# Antibody swaps against a DNA binding HTH domain-containing protein

The target is a bacterial DNA binding HTH domain-containing protein: MNAGFETLIDHLVQGGFFLEEAVEILEKGMIERVLRRAEGNQSEAAKGLGIHRNTLLRKMVEYGIDGKRPRSKPVGKAGSSGKASDVPVRSRRRA

The starting antibody Fv, numbered sequentially along its heavy (H:) and light (L:) chains: VH: EVQLQESGPGLVKPSETLSLTCTVSGFSVSKYGVSWVRQPPGKGLEWLGVMTQLGLTYYNSVFKSRLTISKDNSKNQVSLKLSSVTAADTAVYYCARRSKKGLGLAYWGQGTLVTVSS VL: DIVLTQSPDSLAVSLGERATINCRASESLDFYGFDLLHWFQQKPGQPPKLLIYRASTRASGIPDRFSGSGSRTDFTLTISSLQAEDVAVYYCHQTYSYPWTFGGGTKVEIK

Modelled complex:
Amino acid sequence: MNAGFETLIDHLVQGGFFLEEAVEILEKGMIERVLRRAEGNQSEAAKGLGIHRNTLLRKMVEYGIDGKRPRSKPVGKAGSSGKASDVPVRSRRRA
Amino acid sequence: EVQLQESGPGLVKPSETLSLTCTVSGFSVSKYGVSWVRQPPGKGLEWLGVMTQLGLTYYNSVFKSRLTISKDNSKNQVSLKLSSVTAADTAVYYCARRSKKGLGLAYWGQGTLVTVSS
Amino acid sequence: DIVLTQSPDSLAVSLGERATINCRASESLDFYGFDLLHWFQQKPGQPPKLLIYRASTRASGIPDRFSGSGSRTDFTLTISSLQAEDVAVYYCHQTYSYPWTFGGGTKVEIK
Repeated sequence: MNAGFETLIDHLVQGGFFLEEAVEILEKGMIERVLRRAEGNQSEAAKGLGIHRNTLLRKMVEYGIDGKRPRSKPVGKAGSSGKASDVPVRSRRRA
Repeated sequence: EVQLQESGPGLVKPSETLSLTCTVSGFSVSKYGVSWVRQPPGKGLEWLGVMTQLGLTYYNSVFKSRLTISKDNSKNQVSLKLSSVTAADTAVYYCARRSKKGLGLAYWGQGTLVTVSS
Repeated sequence: DIVLTQSPDSLAVSLGERATINCRASESLDFYGFDLLHWFQQKPGQPPKLLIYRASTRASGIPDRFSGSGSRTDFTLTISSLQAEDVAVYYCHQTYSYPWTFGGGTKVEIK
């Protein structure tokens, strides 16, 4: 039995949250945790969430999640990455 | 257009029951909760309670023993009753509804002054 | 019950200068990444008007000079360049847990 989960459900119902808002909380929470585990690598986070990277980016904008990467290459992980020099807009590369 | 309007007697005698009605339009009380908030003259805002869209009620603990909030879905109304009133219950009474997104109270009635006096 | 303590109780600010209002909650208002703290403006004879919801998001139609910041227990409303029409009382309000509560208010005046 998971008392924490039941408490969350009770809080959402008692607080008058709409179902869409409850889903937003869950999605935002999962995205944030997976991004943290991936050290900001969006492609790795999207794989961990089982969604396309473009879907992740749309949800990050929708939920106000900062996509700033702390580093391009986490310790012990092979990230390819290529990087770019300036702050890109849409055309920076990214593979 | 979302609108809320408070109605009820403006003068109530001490020890009697204050009774107000919030009539809403532009939304259904079965889809949005409605809160009651009051403001004594020259003082701050006090949240009194809410009727949620699911029919649950939650009250300010100071007033819980005297306060009843009810609704009538067919009339699209939420009512407030406060029993055993004193001069300290003199206030402007508002009803309010949350925004469509988030829990902030975005829509307010104009408020109605209720004076408790003999 | 969650107590919201606003400071200062009142402040006078010259036109065009910054006004800063603090709200401190007796418990964290962080609900799974959302700070359920809201800011209202109230002018005499009017109902409160929602300015900021969830600590930092401006409500529709609110000018950019209003901003909210902070998290958990410490929150700030900033008016970056005070205008004459900003003379009002400002309230913080939490919807984290019942009973919902308001701060005591901060009166902002032109110096």

All structures and binding effects here are computed and would need confirming by experiment.

## Trial 1

Problem: Do H:K101R and L:Y98Q make the starting design a better or worse binder?

Solution: Neither; predicted binding stays comparable, and the start remains the incumbent. In CDR-H3, H:Lys101 grazes target Glu21, whereas arginine forms a salt bridge with Glu20. In CDR-L3, glutamine preserves L:Tyr98's hydrogen bond to the target's Gln14 backbone.

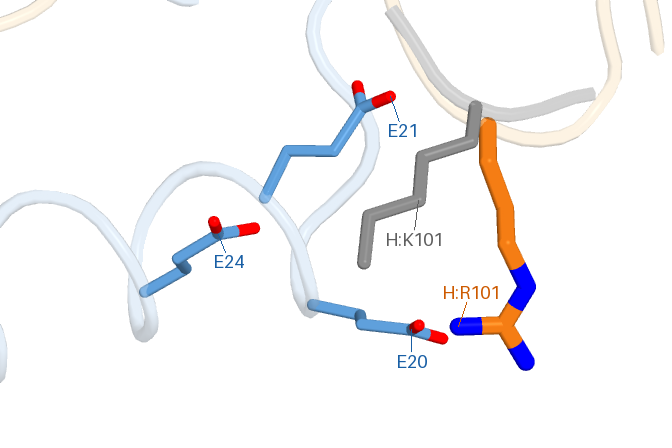
H:K101R, with the old side chain gray, the new one orange, and target Glu20, Glu21 and Glu24 blue. The close-ups each come from a single predicted structure, whose polar contacts are dashed; the text goes by what most predictions agree on, which may be fewer bonds.

## Trial 2

Problem: Sort L:Y96D into one of three bins: stronger, weaker or no change.

Solution: No change is predicted, so the incumbent stays. L:Tyr96 in CDR-L3 has no steady contact, and aspartate only brushes target Arg92.

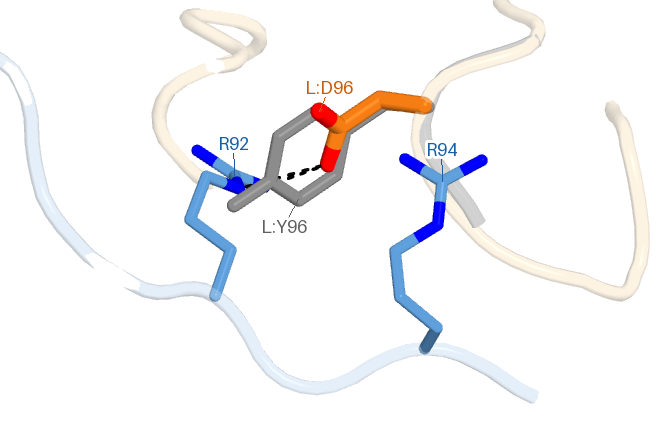
L:Y96D with target Arg92 and Arg94, the old binder overlaid on the new pose.

## Trial 3

Problem: With H:V29L and H:L103I, does the variant bind more tightly than the incumbent?

Solution: No, less tightly in the prediction. H:Val29 in CDR-H1 makes no steady contact, while H:Leu103 in CDR-H3 rests against target Phe17. Isoleucine branches nearer the backbone and may fit less well, but the variant has no reliable pose to check.

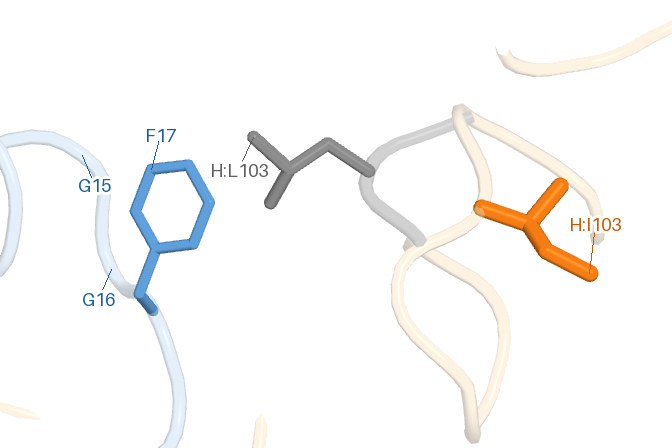
H:L103I with target Gly15, Gly16 and Phe17.

## Trial 4

Problem: Do L:Y32Q and L:G33E favour or disfavour binding?

Solution: They disfavour predicted binding. In CDR-L1, L:Tyr32 covers target Leu8 and Ile25, and the L:Gly33 backbone hydrogen-bonds to target Lys28. The new pose is uncertain, but losing either the ring or glycine's flexibility could hurt.

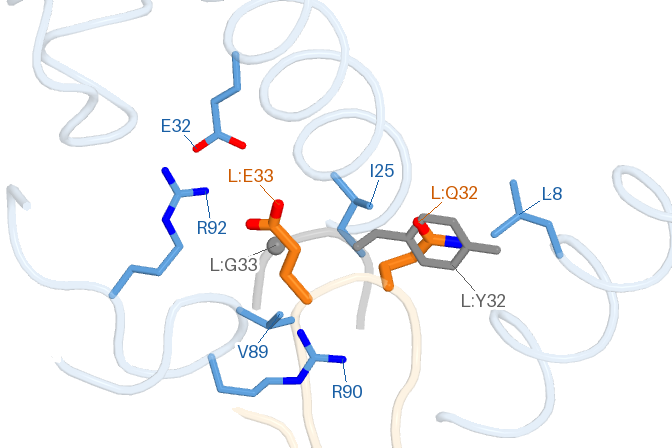
L:G33E and L:Y32Q with target residues including Leu8, Ile25 and Glu32.

## Trial 5

Problem: True or false: H:L103D with L:Y32T weakens binding.

Solution: True; predicted binding is far weaker. No dependable pose emerges. Aspartate puts a charge where leucine meets target Phe17, and threonine is probably too short to span target Leu8 and Ile25 as tyrosine does.

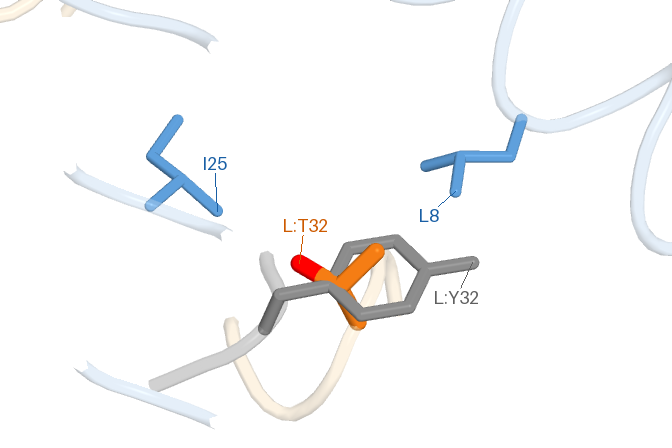
L:Y32T with target Leu8 and Ile25.

## Trial 6

Problem: Do H:R98Y and L:Y96L make a better or worse binder?

Solution: A far worse one, as modelled. H:Arg98 in CDR-H3 hydrogen-bonds to the target's Gly16 backbone, lies against Phe18 and pairs with Glu21. Tyrosine cannot supply that salt bridge. Since L:Tyr96 has no steady contact, the arginine's loss is the likelier cause, though the variant's placement is unresolved.

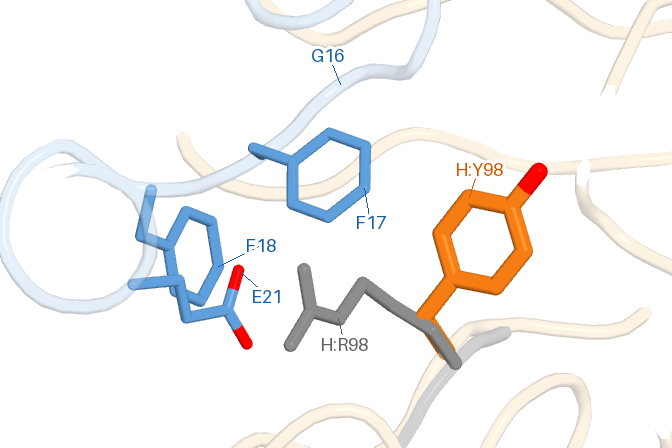
H:R98Y with target Gly16, Phe17, Phe18 and Glu21, the variant overlaid on the earlier pose.

## Trial 7

Problem: Which bin suits H:Y32M with L:Y32M: stronger, weaker or no change?

Solution: Much weaker, by prediction. H:Tyr32 in CDR-H1 meets target Phe18, and L:Tyr32 meets target Leu8 and Ile25. Methionine is hydrophobic but lacks a flat, rigid face. With no trustworthy pose, either missing ring could be responsible.

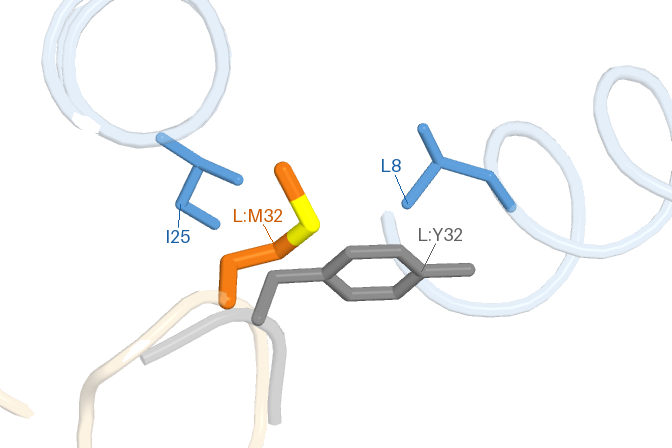
L:Y32M with target Leu8 and Ile25, the variant overlaid on the earlier pose.

## Trial 8

Problem: With H:L103Q and L:Y96D, does the variant bind more tightly than the incumbent?

Solution: Yes, more tightly in the prediction, and it becomes the incumbent. H:Gln103 keeps leucine's contact with target Phe17 while adding an uncharged polar tip. The previously idle L:96 now forms a salt bridge with target Arg93. The pose shifts, exchanging several hydrogen bonds and bringing H:Gln53 against target Gly16. L:Y96D alone made no difference, so the gain probably needs the glutamine, by itself or in combination.

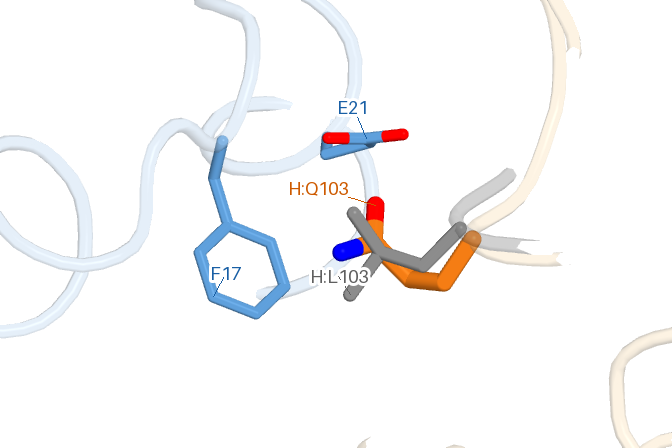
H:L103Q with target Phe17 and Glu21, the old binder overlaid on the new pose.

## Trial 9

Problem: Do H:L54F and L:F34L favour or disfavour binding?

Solution: They favour predicted binding, and both join the incumbent. In CDR-H2, H:Leu54 scarcely reaches target Val13, whereas the larger phenylalanine settles against Val13 and Gly16. In CDR-L1, L:Phe34 touches target Glu24, Ile25, Lys28 and Tyr63; leucine keeps only Ile25. As the pose adjusts, L:Arg54 gains a salt bridge with target Glu21 and L:Tyr32 reaches target His11. Neither swap can be credited separately.

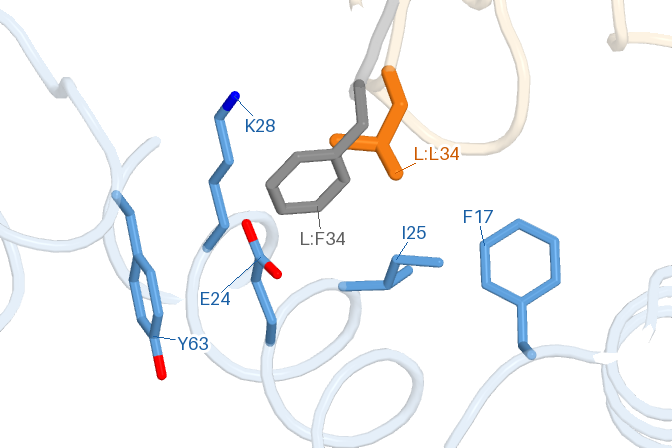
L:F34L with target Phe17, Glu24, Ile25, Lys28 and Tyr63.

## Trial 10

Problem: True or false: H:G33D with L:F31L weakens binding.

Solution: True; modelled binding falls sharply. L:Phe31 in CDR-L1 nestles among target His11, Leu12, Phe17 and Ile25, a mostly hydrophobic patch that leucine may underfill. H:Gly33 in CDR-H1 has no steady contact but may lack room for aspartate. No credible pose settles which matters.

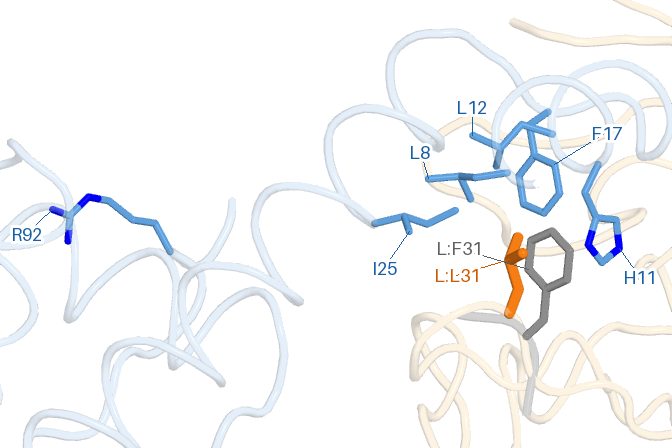
L:F31L with target residues including His11, Leu12, Phe17 and Ile25.

## Trial 11

Problem: Do H:G33L and L:L36F make a better or worse binder?

Solution: A far worse one is predicted. L:Leu36 in CDR-L1 only skims target Phe17, and H:Gly33 has no steady partner. Both swaps add bulk, so crowding is plausible, although the variant cannot be placed with confidence.

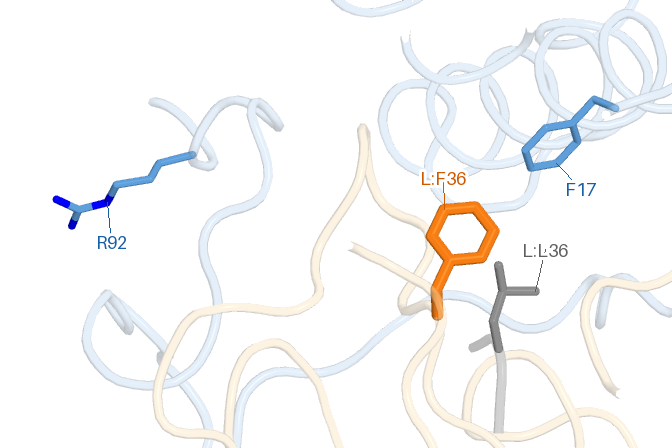
L:L36F with target Phe17 and Arg92.

## Trial 12

Problem: Sort L:Y32R with L:Y98P as stronger, weaker or no change.

Solution: Far weaker, as computed. Arginine keeps L:Tyr32's contacts with target Leu8 and Ile25 but loses both packing and hydrogen bonding to His11. Proline touches target Gln14 yet cannot donate L:Tyr98's hydrogen bond to its backbone. L:Arg54 also lets go of target Glu24. New contacts elsewhere apparently do not compensate.

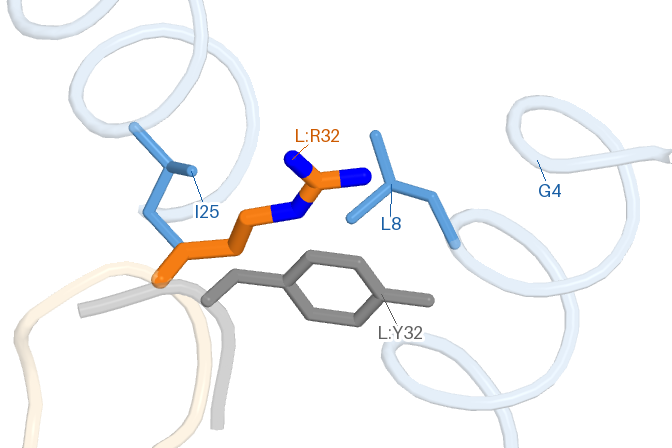
L:Y32R with target Gly4, Leu8 and Ile25, the old binder overlaid on the new pose.

## Trial 13

Problem: With H:G104W and H:L105V, does the variant bind more tightly than the incumbent?

Solution: No, much less tightly in the prediction. Neither CDR-H3 position makes steady contact before or after, so the effect seems indirect, perhaps through a reshaped loop. H:Phe54 leaves target Val13, and L:Arg54 loses target Glu21.

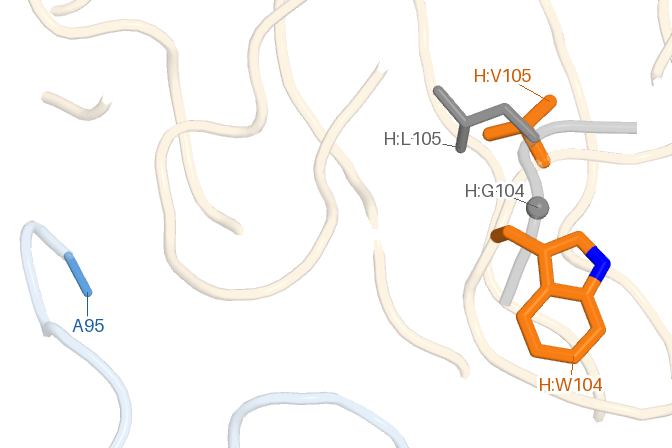
H:G104W and H:L105V with target Ala95.

## Trial 14

Problem: Does H:Y32F favour or disfavour binding?

Solution: Neither, as modelled, so tyrosine stays. Both rings lie against target Phe18, suggesting that the hydroxyl is dispensable. New CDR-L3 contacts with target Arg92 and Arg94 bring no evident benefit.

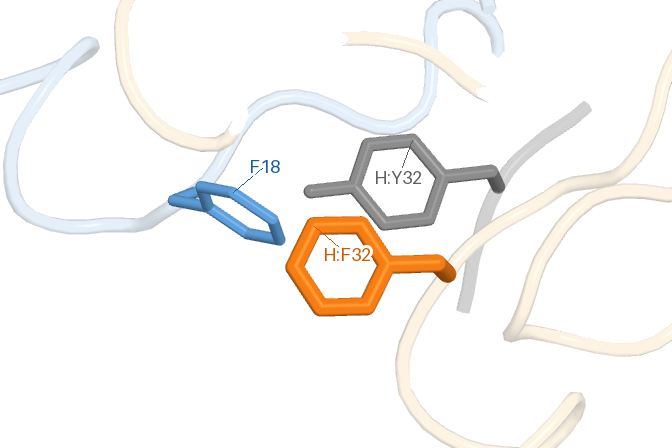
H:Y32F with target Phe18.

## Trial 15

Problem: True or false: H:V50W with L:L36Y weakens binding.

Solution: True; predicted binding weakens. H:Val50 in CDR-H2 has no steady contact, while tryptophan reaches target Gly15 and Gly16. L:Tyr36 presses on target Phe17, which leucine only skims. However, H:Phe54 loses target Gly16 and L:Tyr32 loses target His11, so the added bulk may displace more useful contacts.

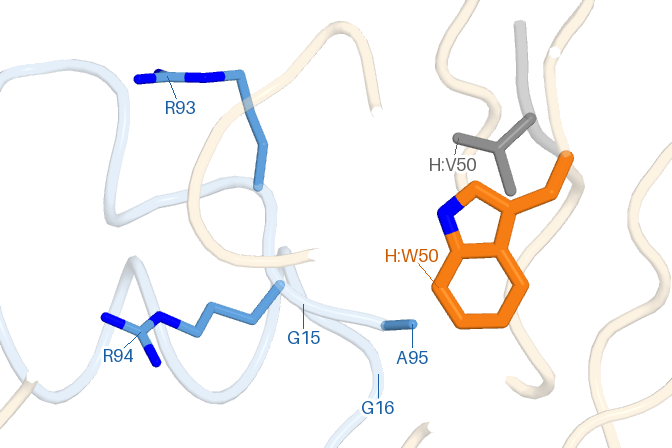
H:V50W with target Gly15, Gly16, Arg93, Arg94 and Ala95.

## Trial 16

Problem: Do H:Y32F and L:R54L make a better or worse binder?

Solution: A far worse one, by prediction. H:Phe32 still meets target Phe18 and was neutral alone, which points to L:R54L. In CDR-L2, L:Arg54 forms salt bridges with target Glu21 and Glu24; uncharged leucine makes no steady contact. The binder's hold on target Val13 and His11 also loosens.

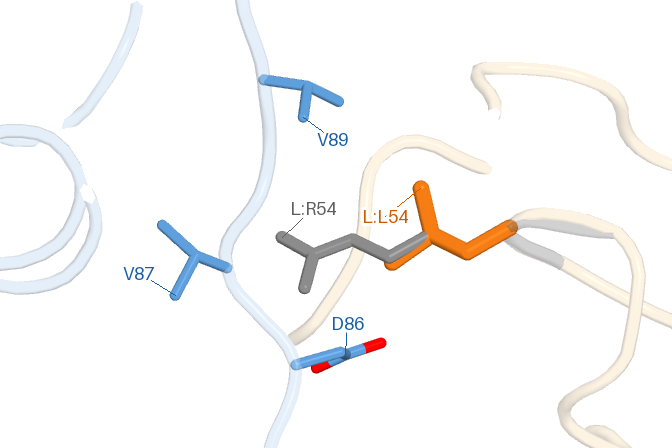
L:R54L with target Asp86, Val87 and Val89, the old binder overlaid on the new pose.

## Trial 17

Problem: Sort L:S28T as stronger, weaker or no change.

Solution: Stronger, by prediction, making this the incumbent. Neither serine nor threonine at this CDR-L1 position touches the target steadily. The pose shifts, but the contacts do not explain the gain.

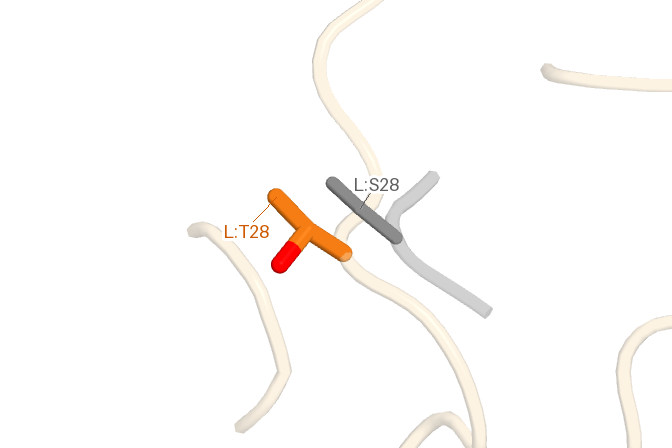
L:S28T, with no target residue close enough to draw.

## The resulting design

The best design carries H:L54F, H:L103Q, L:S28T, L:F34L and L:Y96D: VH: EVQLQESGPGLVKPSETLSLTCTVSGFSVSKYGVSWVRQPPGKGLEWLGVMTQFGLTYYNSVFKSRLTISKDNSKNQVSLKLSSVTAADTAVYYCARRSKKGQGLAYWGQGTLVTVSS VL: DIVLTQSPDSLAVSLGERATINCRASETLDFYGLDLLHWFQQKPGQPPKLLIYRASTRASGIPDRFSGSGSRTDFTLTISSLQAEDVAVYYCHQTDSYPWTFGGGTKVEIK

It is predicted to bind far better than the start, with moderate confidence in the modelled interface.

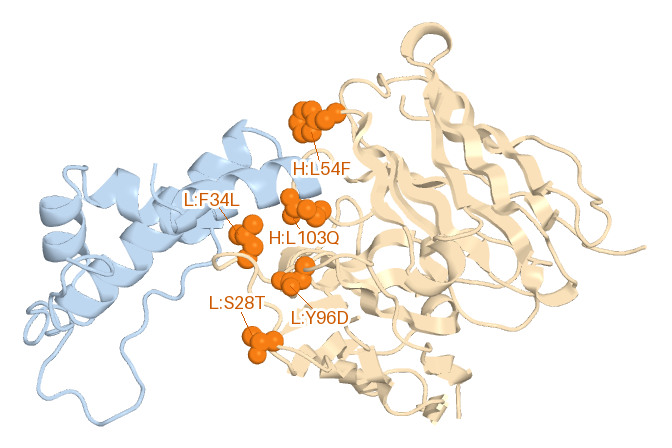
The final complex, with the target pale blue, the binder pale orange and side chains that differ from the start as orange spheres.

## What this target wants

The predictions favour rings against the target's helical patch of Leu8, His11, Leu12 and Ile25, supplied by L:Phe31 and L:Tyr32. Every variant replacing either fares worse, though always alongside another swap. Leucine suffices at L:34, and the L:Gly33 backbone holds target Lys28.

Target Glu21 and Glu24 call for positive charge: L:Arg54 pairs with both, and H:Arg98 with Glu21. Glutamine suits H:103, lying against target Phe17 while hydrogen-bonding to Glu21 in the final model.

Along target Val13 to Phe18, the models favour aromatics: H:Phe54 on Val13, H:Tyr58 on Gln14, and tyrosine or phenylalanine at H:32 on Phe18. H:Gln53 and L:Tyr98 hydrogen-bond to the target backbone at Gly16 and Gln14, respectively.

The predictions caution against removing either arginine, placing aspartate at H:103 or proline at L:98, replacing the glycines at H:33, H:104 and L:33, or enlarging H:50 and L:36. Most of these warnings rest on paired swaps, so individual blame remains uncertain.